Designing a nanobody against a Leucobacter cupredoxin-like protein

The target is an EfeO-type cupredoxin-like domain-containing protein from Leucobacter, possibly a single domain of it.

Target sequence: MLAILLSVGLAGCAAGKPPVVPSDDDAKVAVTVRVVDNSFEPSEITIDAGQAVNWVFEGPSSEHDVVADDGSFVSELMRSGSYTHVFTDAGSFDYLCSTHPEMRGNVTVE

Starting nanobody: QVQLVESGGGLVQAGGSLRLSCAASGYTFDLSRMGWYRQAPGKERELVAGILASVGFPYYADSVKGRFTISRDNAKNTVYLQMNSLKPEDTAVYYCAARQRGEGSKDYWGQGTQVTVSS

The predicted pose of the binder on its target:
Amino acid sequence: MLAILLSVGLAGCAAGKPPVVPSDDDAKVAVTVRVVDNSFEPSEITIDAGQAVNWVFEGPSSEHDVVADDGSFVSELMRSGSYTHVFTDAGSFDYLCSTHPEMRGNVTVE
Amino acid sequence: QVQLVESGGGLVQAGGSLRLSCAASGYTFDLSRMGWYRQAPGKERELVAGILASVGFPYYADSVKGRFTISRDNAKNTVYLQMNSLKPEDTAVYYCAARQRGEGSKDYWGQGTQVTVSS
Repeated sequence: MLAILLSVGLAGCAAGKPPVVPSDDDAKVAVTVRVVDNSFEPSEITIDAGQAVNWVFEGPSSEHDVVADDGSFVSELMRSGSYTHVFTDAGSFDYLCSTHPEMRGNVTVE
Repeated sequence: QVQLVESGGGLVQAGGSLRLSCAASGYTFDLSRMGWYRQAPGKERELVAGILASVGFPYYADSVKGRFTISRDNAKNTVYLQMNSLKPEDTAVYYCAARQRGEGSKDYWGQGTQVTVSS
């Protein structure tokens, strides 16, 4: 007698990646960060409020993303491409790669 | 300032389970990350699991994915690490860590709790 327990699982707490925030493709880029296997280069940058950062995904092997700790910028996973975010408020903005969480960066906005 | 207190460590046989708790107290309003690191003798401290506080996003080191689950109490200031299918290589001191967002961002660390997994 094989009893299969189907947990009709609406596991309501699948806390996943925050929603993607559309790239600011029209913004004038102040700083470019390379996203490679498995680092952000440079990993720490400082910009002025109103400036934009452009992350350029270069792989070559892995997909990466940028995920802000507060969810204010969230890219899709990409092996290649770019993602741009305008920083309007002063502050310190930590981020990581969702699939490689030791891959970390920071934007300081003055 | 923030104080972090771990509990739930101990001795367990391989294949067993433990649940670690980390209670945060003090000025906890601006914590951006909470999580767990571990350090075995003669090794560097390594990430185990963490959670982004604002959005509730959990993340894991590859070595523990599928075996460990991090969670946060909604009344908050406490994170848990449910550790299942424990292996001798999980033996380490487990540290709770938190990162406070803001100008001059600060990292806070607990005192650590020993987890020992016997074969």

The site combines the target's strand residues Gly91, Ser92, Asp94 to Leu96, Arg104 and Asn106 with its loop residues Ala14 to Pro18, Val67 to Gly71, Ser98, Pro101 and Glu102. All structures and effects on binding here are computed, not measured.

Numbering is sequential along each chain, with no antibody scheme. Each candidate is compared with the template, the best design so far. Residues belong to the binder unless marked as the target's.

1. Problem: After S32F/L52V/S54L, how well is the nanobody predicted to bind? Solution: Probably far less well. Ser32 in CDR1 and Leu52 in CDR2 originally rest against target Asp69, and Ser54 against target Asp70. The candidate has no reliable pose, so the responsible mutation is unclear. The starting design remains the template.

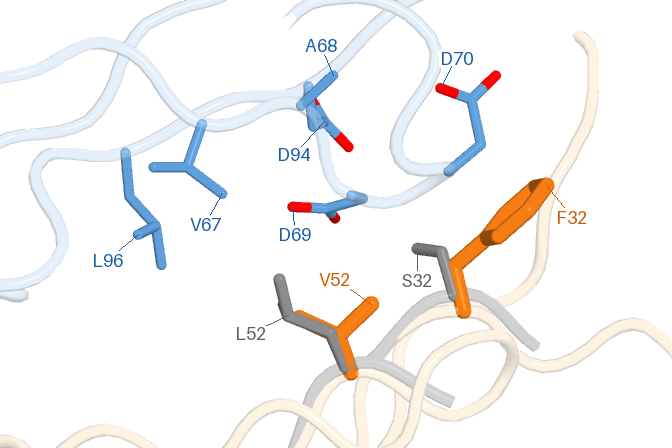
L52V and S32F near target Asp69, Asp70 and Leu96, with old side chains gray, new ones orange and target residues blue. Dashes in these pictures mark polar contacts in a single prediction; the text goes by what most predictions agree on, which may be fewer bonds.

2. Problem: Does S54Q/Y59F/G102Q loosen the predicted hold? Solution: No, it is about the same. Gln54 still meets target Asp70, and Phe59 in CDR2 covers target Leu96 and Pro101, suggesting that the tyrosine hydroxyl is dispensable. Gln102 in CDR3 loses glycine's faint contact with target Ser92. The template stays.

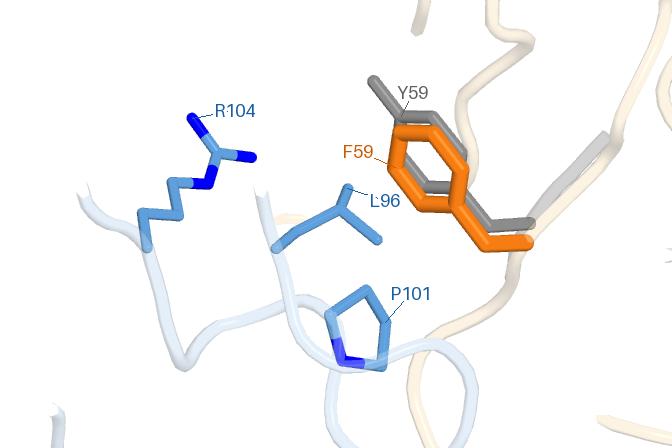
Y59F beside target Leu96, Pro101 and Arg104.

3. Problem: Is L52R/G56Y likely to make the binder stickier? Solution: No, likely far less sticky. In the template, Leu52 lies against target Asp69 and Gly56 grazes target Ala15. Two larger side chains may crowd CDR2, but no dependable pose emerges to show it. Both are dropped.

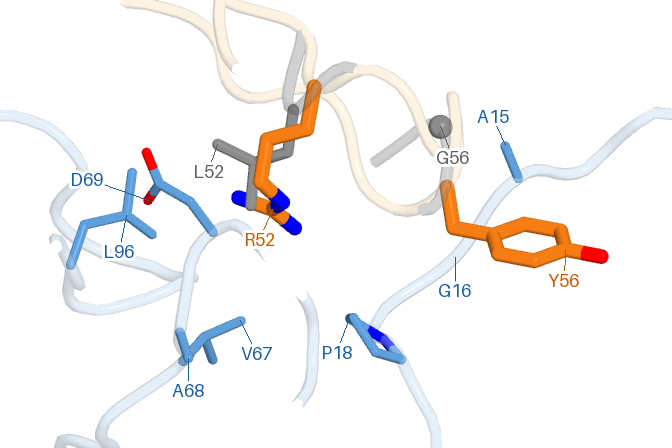
L52R/G56Y laid onto the template's pose, near target Ala15, Asp69 and Leu96.

4. Problem: With R33S/F57Y/R99Q, should the binder attach better? Solution: No, far worse attachment is predicted, with no settled pose. Arg33 in CDR1 and Arg99 in CDR3 normally form salt bridges with target Asp69 and Asp94, which neutral replacements cannot do. Phe57 in CDR2, lying on target Gly16 to Pro18 and Ser98, also changes, so charge may not explain everything. None is kept.

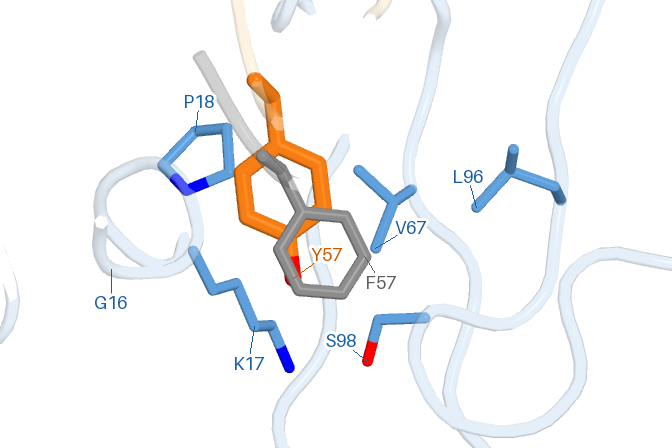
F57Y near target Gly16, Lys17, Pro18 and Ser98.

5. Problem: Might S54G/G56N be expected to bind more poorly? Solution: Yes, poorer binding is expected. Gly54 gives up the packing on target Asp70 and only brushes target Asp69, while Asn56 adds nothing to a marginal contact with target Ala15. Position 54 may need a side chain. The template stands.

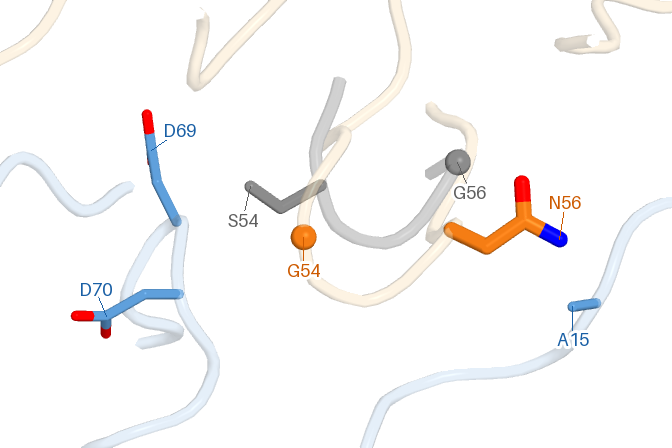
S54G/G56N near target Ala15, Asp69 and Asp70.

6. Problem: What does G56W/R101Y do to predicted binding? Solution: It becomes far weaker. Gly56 and CDR3's Arg101 only skim target Ala15 and Ser92, yet their aromatic replacements leave no trustworthy pose. Light contact need not mean spare room. Both are discarded.

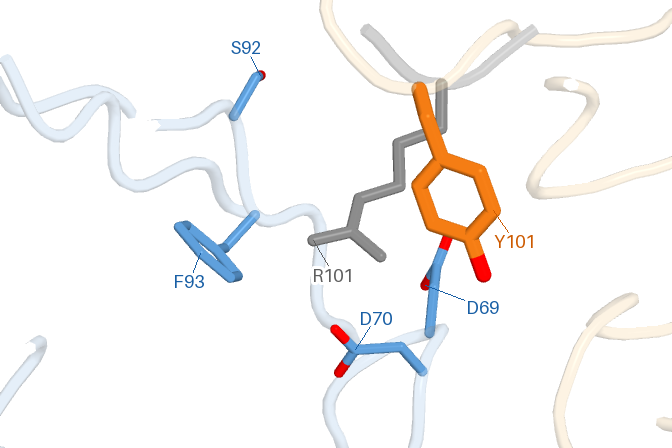
R101Y near target Asp69, Asp70 and Ser92.

7. Problem: After L31I/P58T/G102N, how well should the nanobody bind? Solution: Probably better. Pro58 in CDR2 rests on target Ala15, whereas Thr58 makes a backbone-to-backbone hydrogen bond with it. Unlike proline, threonine has a backbone NH, which may help. Neither Ile31 nor Asn102 makes lasting contact, and credit cannot be divided. This becomes the template.

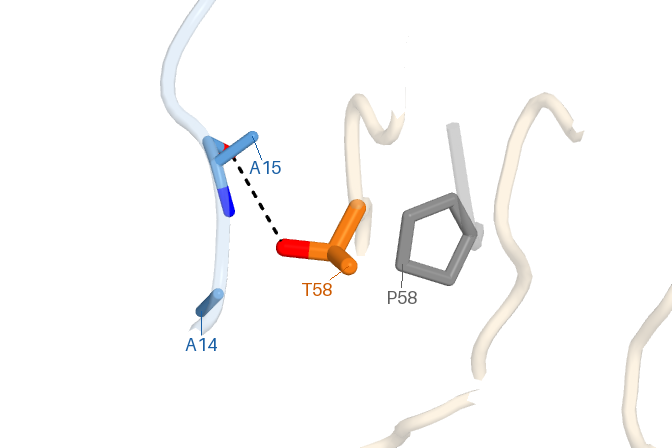
P58T beside target Ala14 and Ala15.

8. Problem: Does M34V/S54L/D107E reduce the modelled hold? Solution: No, it becomes firmer. Leu54 packs against target Asp70, which serine only grazes in the template. The longer Glu107 in CDR3 reaches target Arg104 for a salt bridge, and Leu52 gains target Leu96. Val34, like methionine, has no stable target contact. All three carry forward.

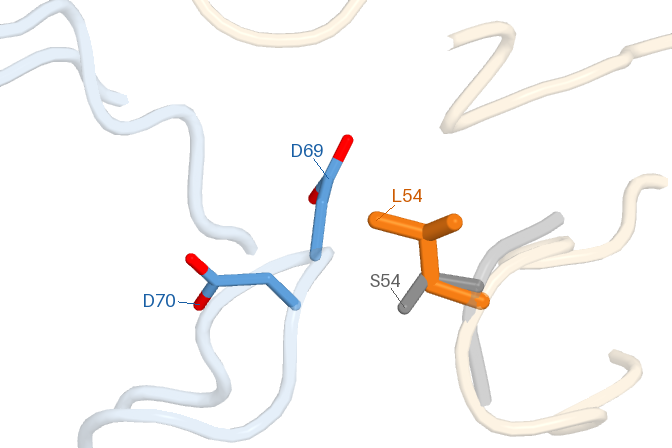
S54L beside target Asp69 and Asp70.

9. Problem: Is L52I/R99K/E103V likely to add stickiness? Solution: No, a large loss is likely. Ile52 retains target Asp69 and Leu96, Lys99 keeps the salt bridge to target Asp94, and position 103 in CDR3 still skims target Ser92. These contacts do not explain the loss. The template is retained.

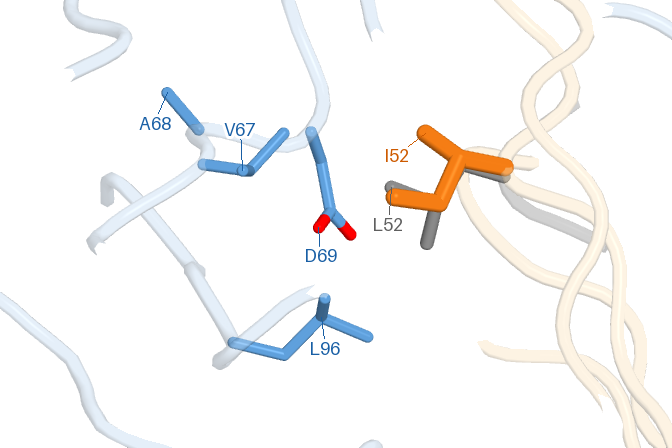
L52I near target Val67, Asp69 and Leu96.

10. Problem: Is attachment predicted to improve with V55I/Y59R/R99L? Solution: No, it worsens greatly. Ile55 in CDR2 keeps target Pro18 and Asp70, and Arg59 keeps target Leu96 and Pro101. Leu99 touches target Asp94 but cannot pair with its charge, a plausible cost, and Leu52 loses target Leu96. New contacts from Phe57 to target Val67 and Ser105 to target Asp94 evidently do not compensate. None carries forward.

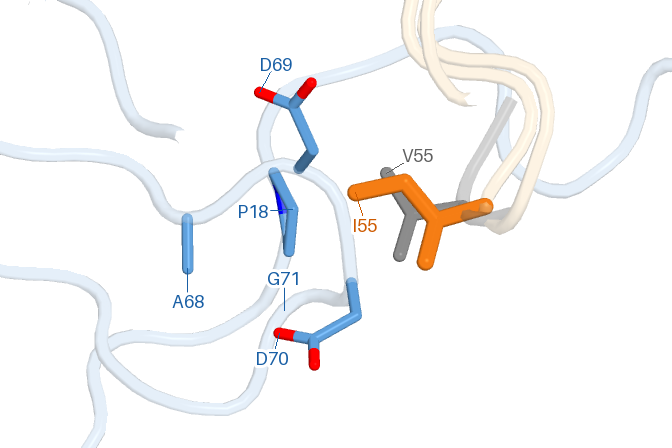
V55I near target Pro18, Asp69 and Asp70.

11. Problem: Might R33K/L54Y/E103Y bind more poorly? Solution: Yes, far poorer binding is expected. Lys33 preserves the salt bridge to target Asp69 but loses arginine's hydrogen bond to the target Tyr95 backbone, so charge alone may be insufficient. Tyr54 still meets target Asp70, Tyr103 makes no lasting contact, and Leu52 loses target Leu96. The template stays.

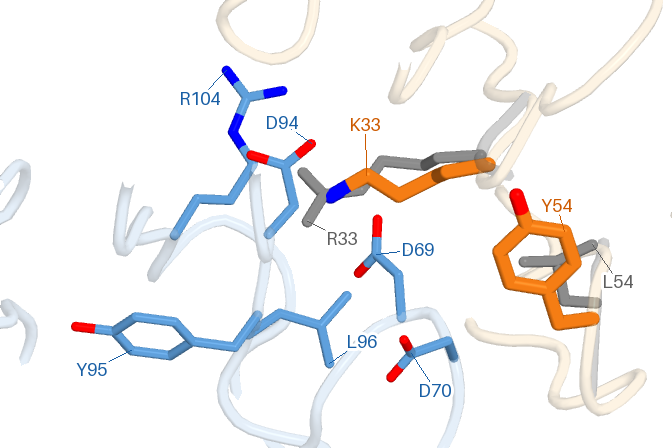
R33K/L54Y near target Asp69, Asp70 and Tyr95.

12. Problem: What consequence is predicted for F57L/T58L/Y59V? Solution: Binding weakens. Leu57 keeps only target Gly16, and Leu58 loses the backbone bond to target Ala15. Val59 trades target Leu96 for Ser98 while keeping Pro101, and framework Leu47 loses target Glu102. Smaller side chains seem to cover less than the two rings. The candidate is set aside.

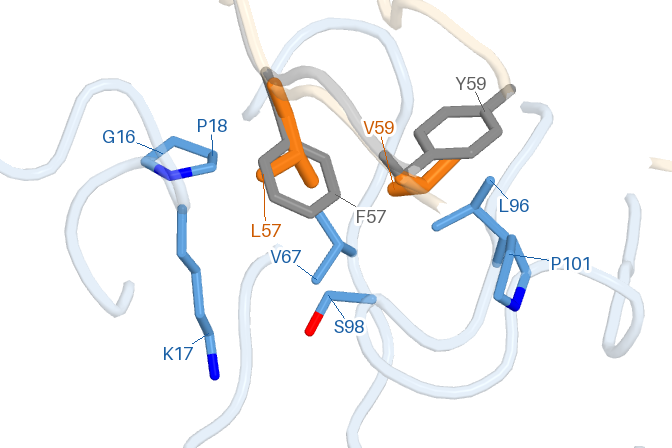
F57L and Y59V near target Gly16 to Pro18, Leu96 and Pro101.

13. Problem: After R33H/L54M, how well should the nanobody bind? Solution: Probably less well. Met54 retains target Asp70, but the shorter, mostly neutral His33 loses both the salt bridge and the backbone bond, the likelier cause. Arg99 now touches target Arg104, framework Tyr37 loses its hydrogen bond to that residue, and Leu52 loses target Leu96. Neither mutation is kept.

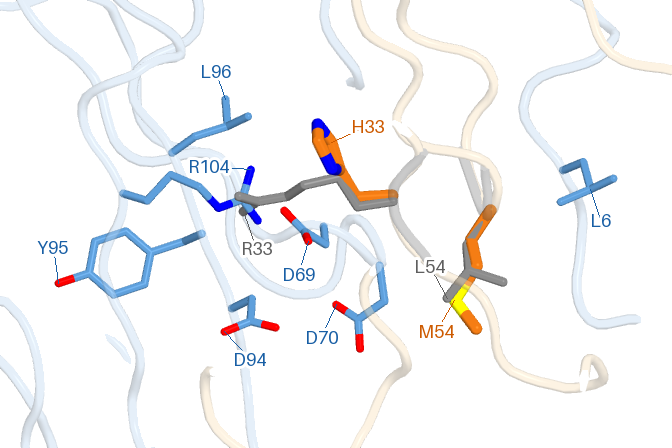
R33H/L54M near target Asp69, Asp70, Tyr95 and Arg104.

14. Problem: Does E103G/S105G loosen the predicted hold? Solution: No, it tightens. Gly103 still skims target Ser92, and position 105 moves from grazing target Glu44 to grazing target Ser92, Asp94 and Asn106. Such faint contacts explain little, though glycines may let CDR3 settle closer, and one negative charge leaves an acidic neighborhood. This is the new template.

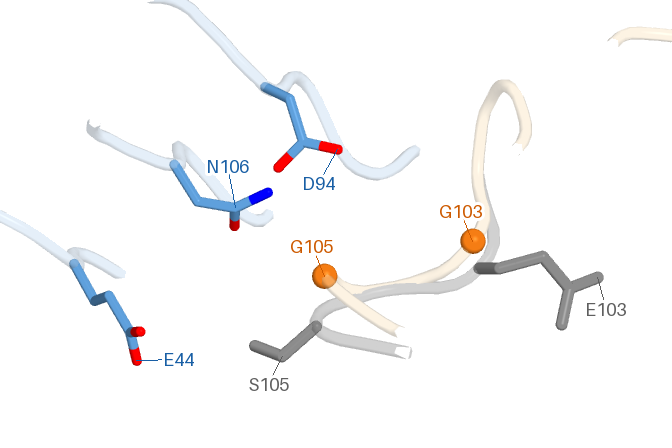
E103G/S105G near target Glu44, Asp94 and Asn106.

15. Problem: Is G56I/R99M/E107D likely to be stickier? Solution: No, likely far less sticky. Met99 touches target Asp94 and Arg104 but forfeits the salt bridge, a plausible cause, and Tyr37 loses its hydrogen bond. Ile56 merely brushes target Ala15. Asp107 pairs with target Arg104, which Glu107 now only grazes, and Arg33 gains target Leu96, apparently without compensating. The template stands.

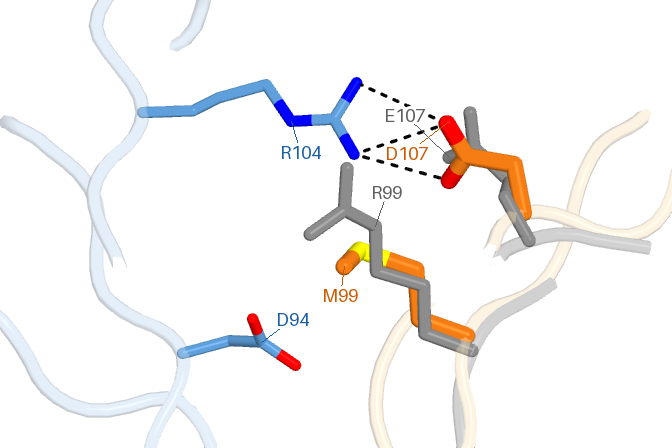
R99M and E107D beside target Asp94 and Arg104.

16. Problem: Should R33N/V55P attach better? Solution: No, far worse attachment is predicted. Short, neutral Asn33 loses arginine's links to target Asp69 and Tyr95. Pro55 keeps target Pro18 but lets go of target Asp70. The pose moves, perhaps for want of these anchors, and both are dropped.

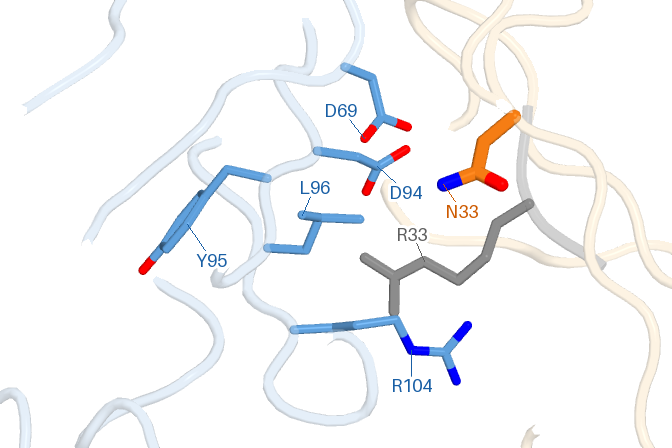
R33N near target Asp69, Tyr95 and Leu96.

17. Problem: Might L52V/T58A bind more poorly? Solution: Yes, a large decline is expected. Val52 keeps target Asp69 but seems too short for target Leu96. Ala58 grazes target Ala15, as Thr58 does in this template. The binder repositions, bringing Leu54 onto target Asp69 and breaking Gly104's backbone hydrogen bond to target Ser92. The template stays.

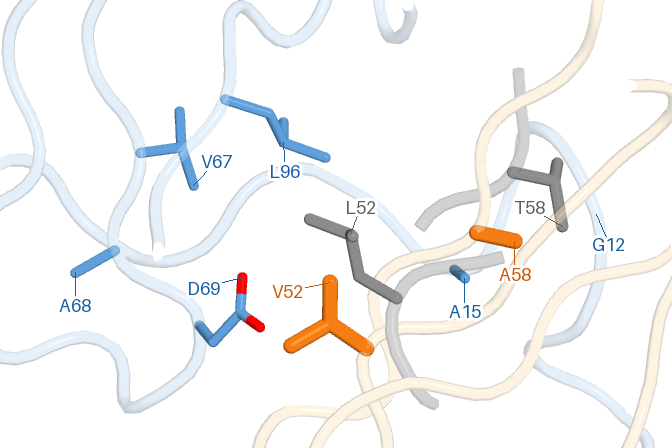
L52V/T58A near target Ala15, Asp69 and Leu96.

18. Problem: What does F57E/N102Y/G105H do to predicted binding? Solution: It becomes far weaker, with no credible pose. Glu57 replaces a broad packing ring with a charge. Tyr102 displaces an asparagine that now hydrogen-bonds to the target Ser92 backbone, and His105 adds bulk near target Asp94. Any could contribute, and none is kept.

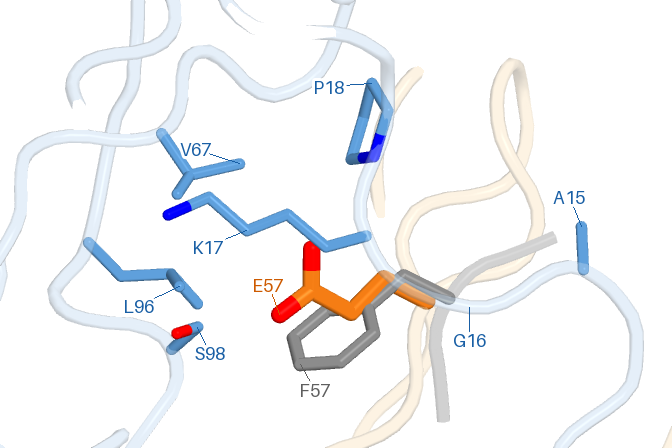
F57E near target Gly16 to Pro18 and Ser98.

19. Problem: After R33V/F57R/G103P, how well should the nanobody bind? Solution: Probably far less well. Val33 cannot pair with target Asp69, Arg57 would bring positive charge near target Lys17, and Pro103 stiffens CDR3 beside target Ser92. Without a reliable pose, these explanations remain tentative. The template is unchanged.

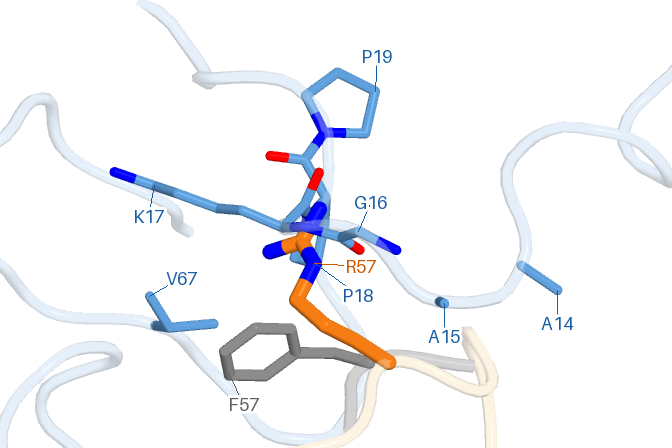
F57R laid onto the template's pose, near target Gly16, Lys17 and Pro18.

Candidate 14 is the best design, with a confidently modelled interface and predicted binding far better than the start. It carries L31I/M34V/S54L/P58T/G102N/E103G/S105G/D107E.

Final sequence: QVQLVESGGGLVQAGGSLRLSCAASGYTFDISRVGWYRQAPGKERELVAGILALVGFTYYADSVKGRFTISRDNAKNTVYLQMNSLKPEDTAVYYCAARQRNGGGKEYWGQGTQVTVSS

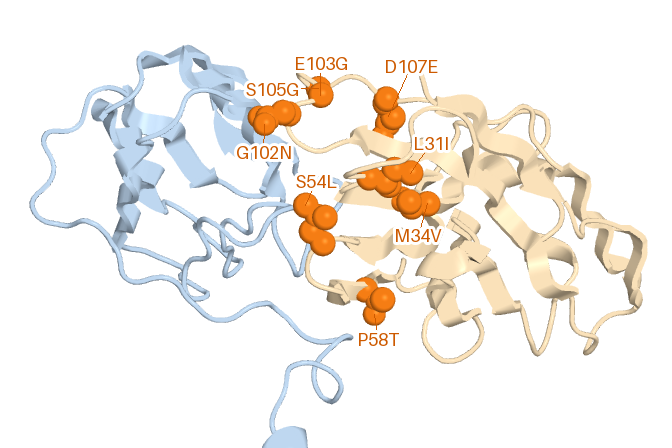
The final complex, with the target pale blue, the binder pale orange and side chains that differ from the start as orange spheres.

Every candidate changes several residues, so individual preferences are inferences. The predictions favor arginines facing the target's aspartates: Arg33 pairs with target Asp69 and bonds to the target Tyr95 backbone, Arg99 pairs with target Asp94, and, in the final model, Arg101 pairs with target Asp70.

They also favor broad nonpolar packing from CDR2: Leu52 on target Asp69 and Leu96, Leu54 and Val55 on target Asp70, Phe57 across target Gly16 to Pro18, and an aromatic ring at 59 over target Leu96 and Pro101. Framework Tyr37 and Leu47 add contacts to target Arg104 and Glu102. In CDR3, glycines at 103 and 105 accompany hydrogen bonds from Asn102 and Gly104 to target Ser92.

The predictions argue against replacing Arg33 or Arg99, even with lysine, against altering Leu52 or Phe57, and against enlarging Gly56. Every candidate carrying such a mutation is predicted to bind less well than its template.